# Designing an antibody Fv against a DUF1922 domain-containing protein

The target is a DUF1922 domain-containing protein from Candidatus Bathyarchaeota archaeon.

Target sequence: MFELASFYDVVCPHCGRIYKWCKYDLPIDKCENCGNKLAHEEDGELVWKEDVLVFGVWSNSAQVREVSERIRRKFEHKED

Starting design, with each chain numbered sequentially: VH: EVQLQQSGPELVKPGASVKISCKASGYTRKYYFMNWMKQSPEKSLEWIGEIDMEDGETTDNQKFKAKATLTVDKSSSTAYMQLKSLTSEDSAVYYCARHPLEYWGQGTSVTVSS VL: DIVLTQSPASLAVSLGQRATISCRASESLEDDGINYLQWYQQKPGQPPKVLIYAGSKLVSGVPARFSGSGSGTDFSLNIHPVEEDDIAMYFCQQGVDLTATFGGGTKLEIK

A model of the two together, with the target as the first chain:
Amino acid sequence: MFELASFYDVVCPHCGRIYKWCKYDLPIDKCENCGNKLAHEEDGELVWKEDVLVFGVWSNSAQVREVSERIRRKFEHKED
Amino acid sequence: EVQLQQSGPELVKPGASVKISCKASGYTRKYYFMNWMKQSPEKSLEWIGEIDMEDGETTDNQKFKAKATLTVDKSSSTAYMQLKSLTSEDSAVYYCARHPLEYWGQGTSVTVSS
Amino acid sequence: DIVLTQSPASLAVSLGQRATISCRASESLEDDGINYLQWYQQKPGQPPKVLIYAGSKLVSGVPARFSGSGSGTDFSLNIHPVEEDDIAMYFCQQGVDLTATFGGGTKLEIK
Repeated sequence: MFELASFYDVVCPHCGRIYKWCKYDLPIDKCENCGNKLAHEEDGELVWKEDVLVFGVWSNSAQVREVSERIRRKFEHKED
Repeated sequence: EVQLQQSGPELVKPGASVKISCKASGYTRKYYFMNWMKQSPEKSLEWIGEIDMEDGETTDNQKFKAKATLTVDKSSSTAYMQLKSLTSEDSAVYYCARHPLEYWGQGTSVTVSS
Repeated sequence: DIVLTQSPASLAVSLGQRATISCRASESLEDDGINYLQWYQQKPGQPPKVLIYAGSKLVSGVPARFSGSGSGTDFSLNIHPVEEDDIAMYFCQQGVDLTATFGGGTKLEIK
């Protein structure tokens, strides 16, 4: 099911960092911007956490940027 | 198994409003977006917008911002689209579709009588 | 709005032959090295299904007889060999801006 495409755009749900062209089976362990976990271990394999925002074949670059911007604004307000 | 079940066909008069539902079940991700699509006989598919099923924030196609309002009931995993001030140009099949797994609802036919 | 022009509007192809559908965009669909162009198949009474993303990448489970090519503003969907199951409407769709424009569609029939 979540193998419909080999590549996805991914947004960190914690800070809004965009990772373009991610492979479904090569998760990123921690966000480089905020340090929060983006993946966890299941049955000895690293898999994307459920709260990570994955944009499938419906994605477009403007939608990804809009979602990223919304999260980034929330992240910056919390640090105020 | 992921399923998107839309509400049934609507036959309405010009000037009325209609609210279409899309209930999600069988999903495995905590956060996802519901997208809405319009398909009319005279036009191809048109993207209306998307809603974050967790916090209700939207990203809209500006063309539809005055026509469609997207909402969500998180507790029932149900997305809604309200279409207002209906005209014959709004007669179409409307689809919900979810990311990231690219599932589509069965479609809801809206017919505005002229 | 980014306009997508599909051609032809319809075509009839013999079983086993090649079908080619063109999509031209009014501006480049490339963003950050990725061509944001999808191809969809829609059979009567069904919602659309995505076949191709990023101009040329097959969605998992789509038969290899479907292929996409092109870049920038000019893209093609190729079906070879055409099978009876391929009778459908085909749409291209851009994923660059918030209008997410679709092409006008191409109807594929079997001769």

The structures and binding outcomes below are a model's predictions, not measurements.

## Trial 1: VL L98I

The binder with VL L98I is a weaker predicted hit than the starting design. In CDR-L3, leucine rests against A62, Q63 and E66 of the target's helix, while isoleucine reaches only A62 and Q63. Branching nearer the backbone may fit this surface less well. VL S60 also lets go of target L4, and leucine stays.

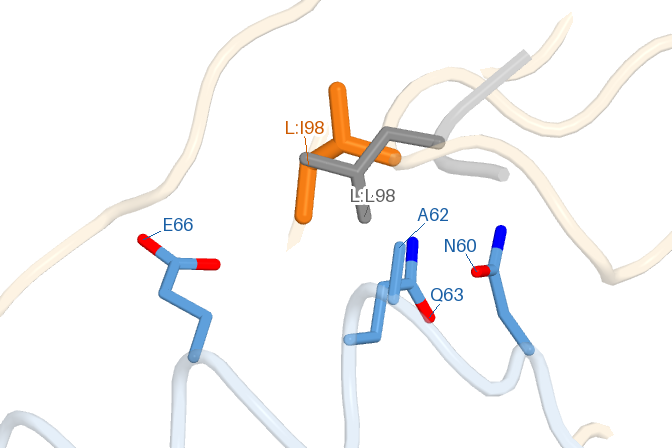
VL L98I beside target A62, Q63 and E66, with the old side chain gray, the new one orange and target residues blue. Dashes in these pictures mark polar contacts in a single prediction; the text follows the consensus of the predictions, so the two can differ.

## Trial 2: VH R29N

What VH R29N produces is weaker predicted binding. The CDR-H1 arginine hydrogen-bonds to the backbone of target K49, whereas asparagine only grazes target E50. The shorter side chain probably cannot reach far enough into this loop, so arginine stays.

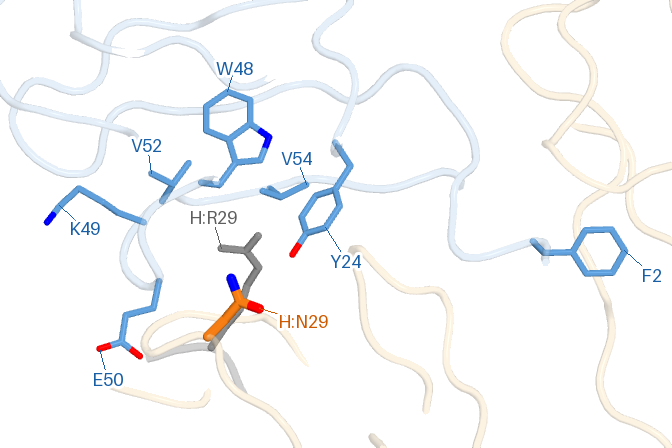
VH R29N near target K49, E50 and V52.

## Trial 3: VH L101Y, VH Y103L and VL S60D

This triple variant shows a loss of predicted affinity. In CDR-H3, Y101 gains contact with target W58, but L103 gives up the tyrosine's contact with target M1. In CDR-L2, D60 loses serine's packing and backbone hydrogen bond with target L4 and just brushes target E3, a like charge. Losses along the target's N-terminus may outweigh the new aromatic contact. None of the three is kept.

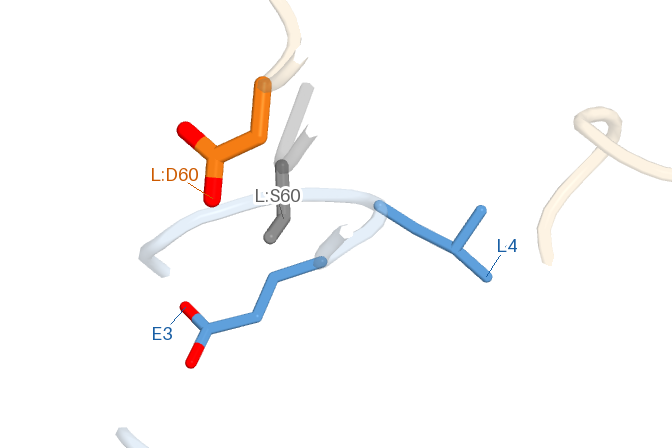
VL S60D beside target E3 and L4.

## Trial 4: VH E57T, VL I34L and VL Y36W

The binder with these substitutions is a far weaker predicted hit than the best design so far. Beforehand, VH E57 in CDR-H2 lies against target R70. In CDR-L1, I34 touches target W21 and Y36 hydrogen-bonds to target D9 and K20. Tryptophan is bulkier and lacks tyrosine's hydroxyl, which could disrupt that polar site. The model cannot place the variant reliably, however, so its contacts are unknown. All three are dropped.

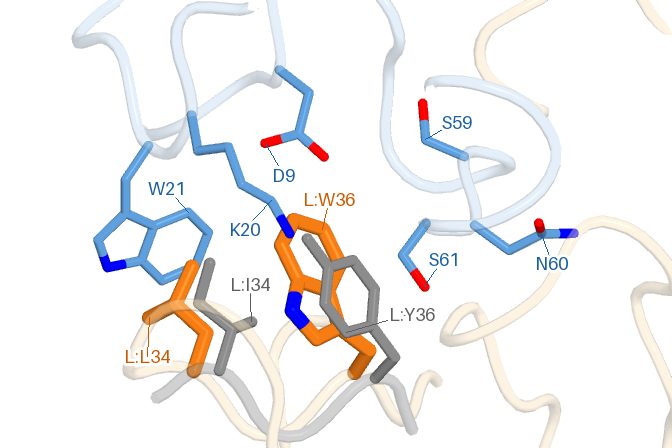
VL Y36W and I34L, laid onto the earlier design's pose, near target D9, K20 and W21.

## Trial 5: VH H99N

What VH H99N produces is tighter predicted binding. The CDR-H3 histidine only skims target V54, G56, W58 and S59, and asparagine is similarly loose against target G56, W58 and Q63. Nearby, VH N35 comes to rest on target W58, although VL V96 loses its backbone hydrogen bonds. A smaller residue may let the tryptophan settle in better, but the direct contacts do not explain the gain. This becomes the best design so far.

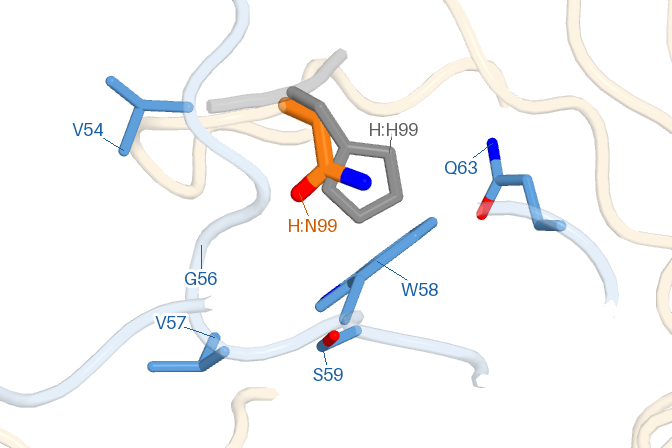
VH H99N near target G56, W58 and Q63.

## Trial 6: VH T59I, VH L101H and VL V96S

Together these substitutions lower predicted affinity. In CDR-H2, I59 lies against target Q63 and E66 but cannot make threonine's hydrogen bond to target R70. VH H101 gains contact with target F2 and a hydrogen bond to target Y8, and the backbone of VL S96 bonds to target S61. VH E50 and D55 lose their salt bridges to target R70 and K74. Weaker polar pairing along the helix may be the cost, and the set is discarded.

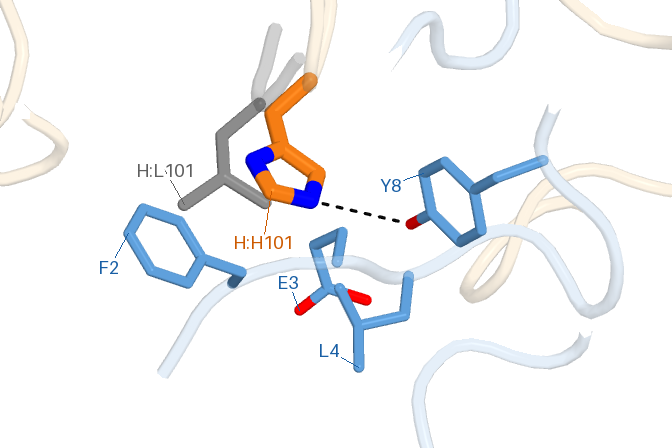
VH L101H near target F2 and Y8.

## Trial 7: VH T58V and VL D31S

The binder with this pair is a much weaker predicted hit than the best design so far. In CDR-L1, D31 forms salt bridges with target K20 and R65 and a hydrogen bond with target S61, while serine holds no lasting contact. In CDR-H2, V58 loses the backbone hydrogen bond to target R70. Removing the negative charge from a basic patch is a plausible cause, though it is not tested alone. Neither substitution is kept.

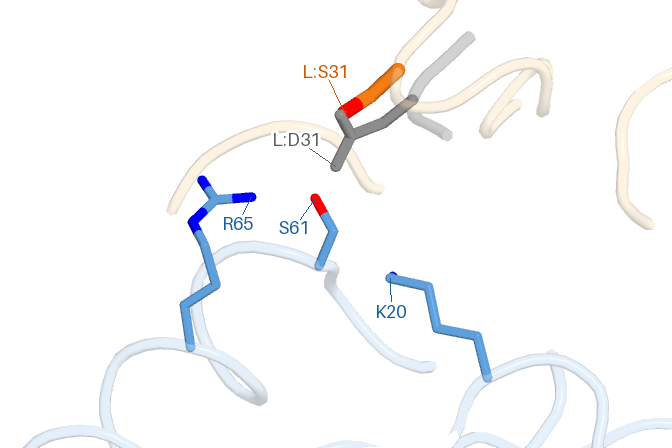
VL D31S near target K20, S61 and R65.

## Trial 8: VH K30I and VL Y36Q

What this pair produces is far weaker predicted binding. VH K30 in CDR-H1 lies against target E50, whereas isoleucine only grazes target V54. VL Q36 still touches target S61 but loses tyrosine's hydrogen bonds to target D9 and K20. The pose shifts, and VH Y31 and F33 leave target D51 and L53. Either substitution could be removing an anchor, and both are dropped.

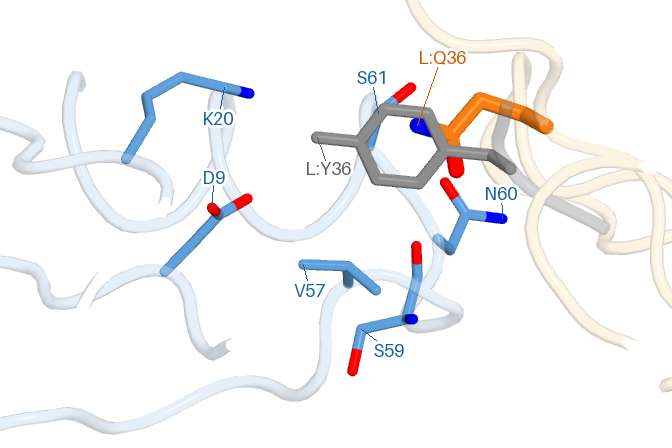
VL Y36Q near target D9, K20 and S61.

## Trial 9: VL V96S

The VL V96S variant loses predicted affinity. Valine and serine at this CDR-L3 position both make only glancing contact with target N60, S61 and A62. Farther off, VH E50 loses its salt bridge to target R70. The local contacts do not account for the result, and valine stays.

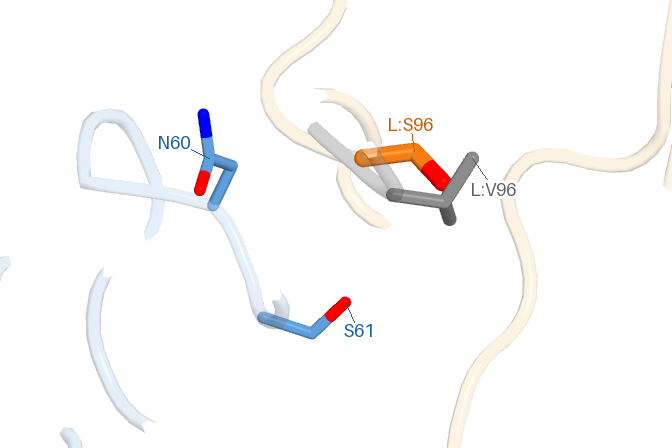
VL V96S beside target N60 and S61.

## Trial 10: VL L98F

The binder with VL L98F is a far weaker predicted hit than the best design so far. Leucine now touches target A62 and Q63, and phenylalanine extends to target E66 as well. Meanwhile VH E50 and T59 lose contact with target Q63 and E66, so the ring may crowd its neighbours off the helix. Taken with L98I, this suggests that shape matters more here than added hydrophobic surface. Leucine stays.

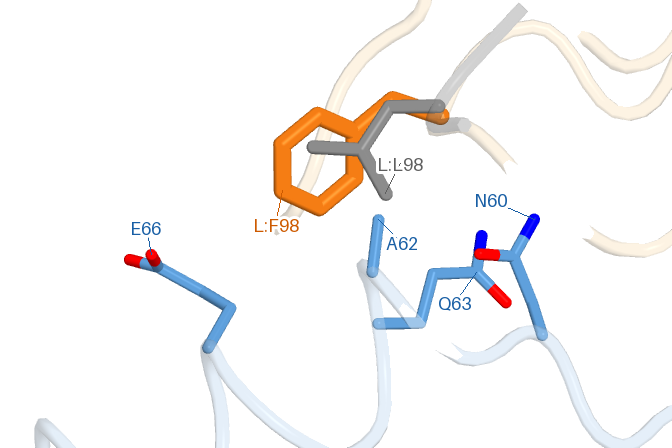
VL L98F beside target A62, Q63 and E66.

## Trial 11: VH N99V and VL I34Y

What these substitutions produce is weaker predicted binding. VH V99 sits against target F55 and W58, more closely than asparagine does. VL Y34 keeps target W21 but loses isoleucine's contact with target K20. Hydrogen bonds also appear elsewhere, so the contacts give no clear reason for the decline. The pair is not carried forward.

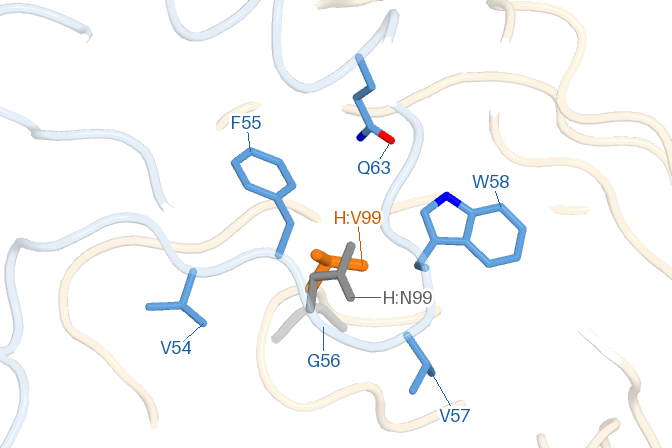
VH N99V near target F55 and W58.

## Trial 12: VH Y31R, VH E50V and VL V96S

This combination brings a gain in predicted affinity. In CDR-H1, R31 keeps tyrosine's contacts with target D51 and L53 and adds positive charge beside an acidic loop, which may help even without a salt bridge. In CDR-H2, V50 still touches target Q63 but gives up the salt bridge to target R70. The backbone of VL S96 bonds to target S61.

Because V96S alone is unfavorable, the gain probably comes from the VH substitutions or from the combination. All three enter the best design so far.

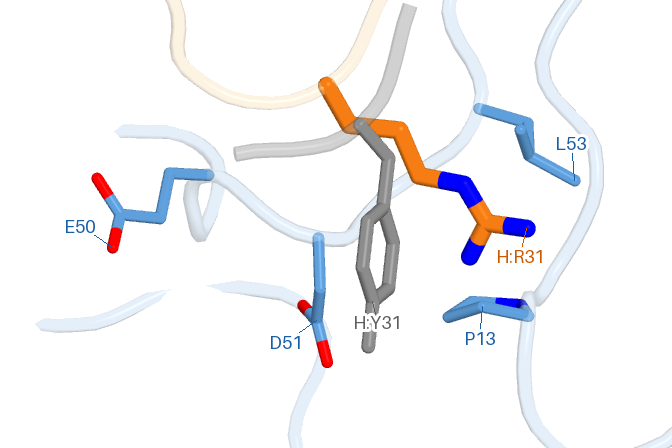
VH Y31R near target E50, D51 and L53.

## Trial 13: VH R31D and VH T59V

The binder with this pair is a much weaker predicted hit than the best design so far. R31 lies against target D51 and L53, and T59 now hydrogen-bonds to target E66. Aspartate would bring a like charge toward the acidic loop, and valine has no hydroxyl to offer the helix. Both explanations are tentative because the variant has no dependable modelled pose. The pair is dropped.

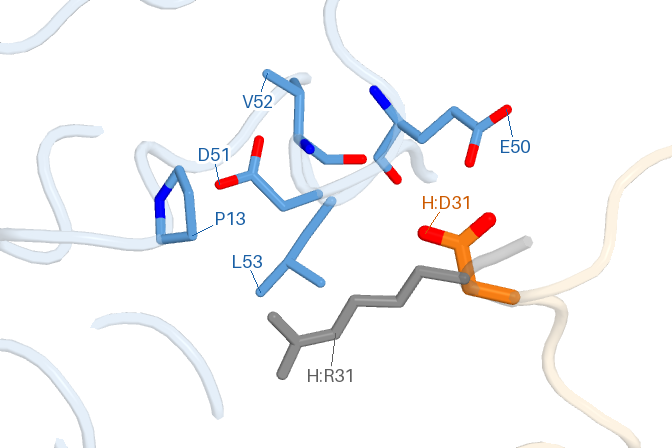
VH R31D near target E50, D51 and L53.

## Trial 14: VH D52E and VH L101H

What this pair produces is tighter predicted binding. In CDR-H2, D52 hardly reaches target L53, while the longer glutamate rests against it. In CDR-H3, H101 trades leucine's contact with target F2 for one with target Y24. VH F33 also regains contact with target V67.

The extra reach of E52 may help, but neither substitution is isolated, and L101H also appears in the weaker variant of trial 6. Both join the best design so far.

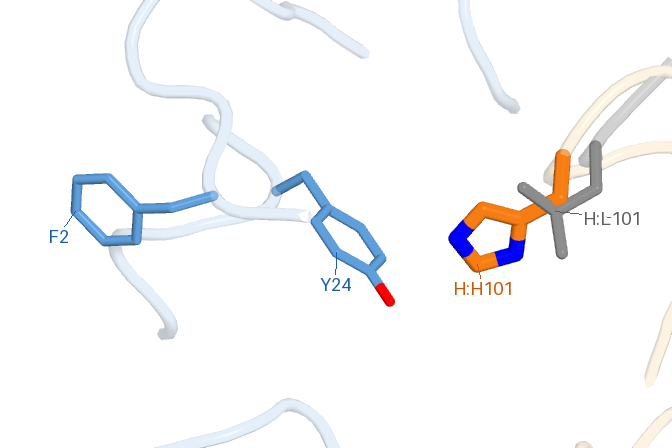
VH L101H near target F2 and Y24.

## Trial 15: VH F33Y, VL G33I and VL D97Q

This variant shows a loss of predicted affinity. VH F33 in CDR-H1 nestles among target L53, F55 and V67, whereas tyrosine retains only target F55. Its hydroxyl may be unwelcome in this hydrophobic patch. VL I33 in CDR-L1 makes no stable contact, and VL Q97 in CDR-L3 preserves the backbone hydrogen bond to target N60. None is kept.

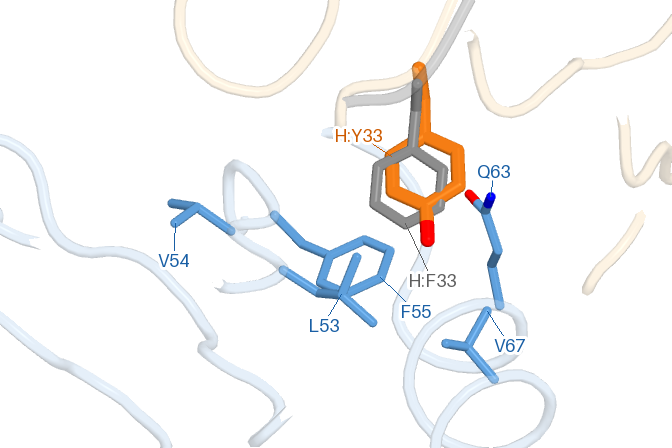
VH F33Y near target L53, F55 and V67.

## Trial 16: VH F33Y and VL D97N

The binder with this pair is a weaker predicted hit than the best design so far. VH Y33 again loses target L53 and V67, while VH V50 and E52 again leave target Q63 and L53. VL N97 keeps the backbone bond to target N60. The repeated pattern points toward the tyrosine, although both variants also remove the charge of VL D97. Both substitutions are discarded.

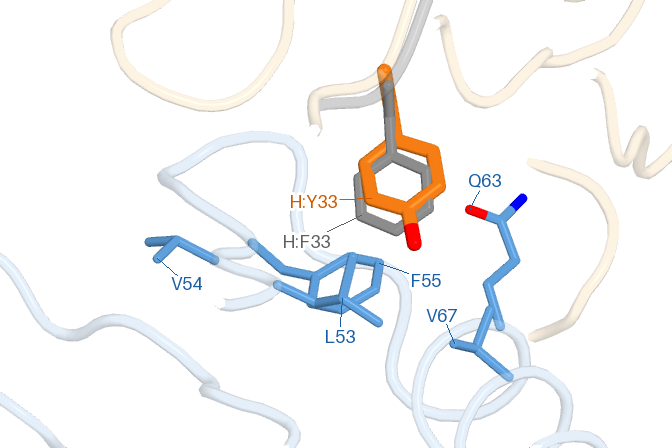
VH F33Y beside target L53, F55, Q63 and V67.

## Trial 17: VH R29K and VL L98F

What these substitutions produce is far weaker predicted binding. VH R29 hydrogen-bonds to the backbone of target K49 and V52. Lysine bonds to that of target E50 and V52 instead. VL F98 again extends to target E66, and its large penalty in trial 10 could account for this result, leaving lysine's effect uncertain. Neither is kept.

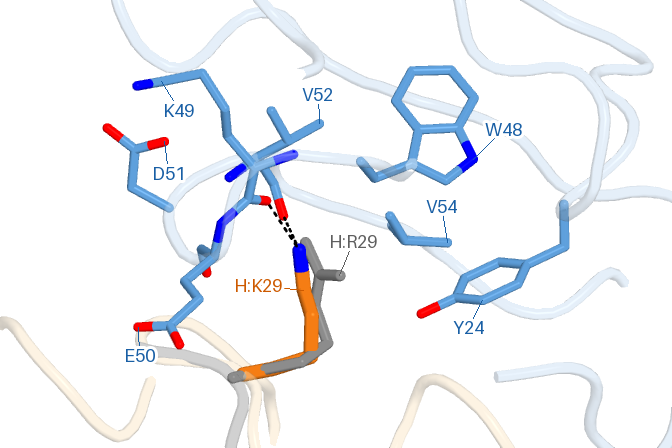
VH R29K near target K49, E50 and V52.

## The resulting design

The overall best design comes from trial 14 and carries VH Y31R, E50V, D52E, H99N and L101H, with VL V96S. It is predicted to bind far better than the starting design, and its modelled interface is confident.

Final sequence: VH: EVQLQQSGPELVKPGASVKISCKASGYTRKRYFMNWMKQSPEKSLEWIGVIEMEDGETTDNQKFKAKATLTVDKSSSTAYMQLKSLTSEDSAVYYCARNPHEYWGQGTSVTVSS VL: DIVLTQSPASLAVSLGQRATISCRASESLEDDGINYLQWYQQKPGQPPKVLIYAGSKLVSGVPARFSGSGSGTDFSLNIHPVEEDDIAMYFCQQGSDLTATFGGGTKLEIK

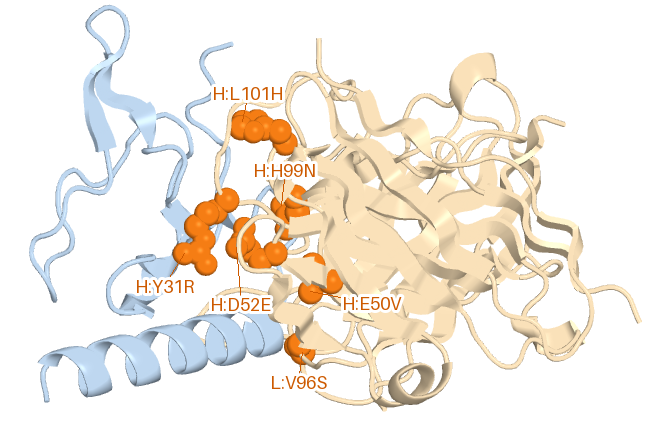
The whole final complex, with the target pale blue, the binder pale orange and side chains that differ from the start as orange spheres.

## What this target wants from a binder

At the target's K49–D51 loop, the predictions favor long, basic side chains at VH 29–31, especially an arginine at 29 that reaches the target's backbone. The neighbouring hydrophobic patch of target L53, F55 and V67 appears to suit phenylalanine at VH 33, with VH E52 alongside. Near target W58, asparagine is favored over histidine at VH 99, and in the final model it hydrogen-bonds to the backbone of target G56 and W58.

On the light chain, the favored designs keep an acidic VL D31 between target K20 and R65, and the hydroxyl of VL Y36 between target D9 and K20. VL 95–97 hold target N60 and S61 through their backbone. Along the target's helix, the predictions favor leucine at VL 98 and a hydrogen-bonding threonine at VH 59.

The clearest things to avoid are isoleucine or phenylalanine at VL 98 and asparagine at VH 29, each unfavorable on its own. Evidence from combined substitutions also argues against an acid at VH 31, tyrosine at VH 33, and replacing VL D31 or Y36. Added contacts alone do not reliably improve predicted binding, and shape and charge appear to be better guides.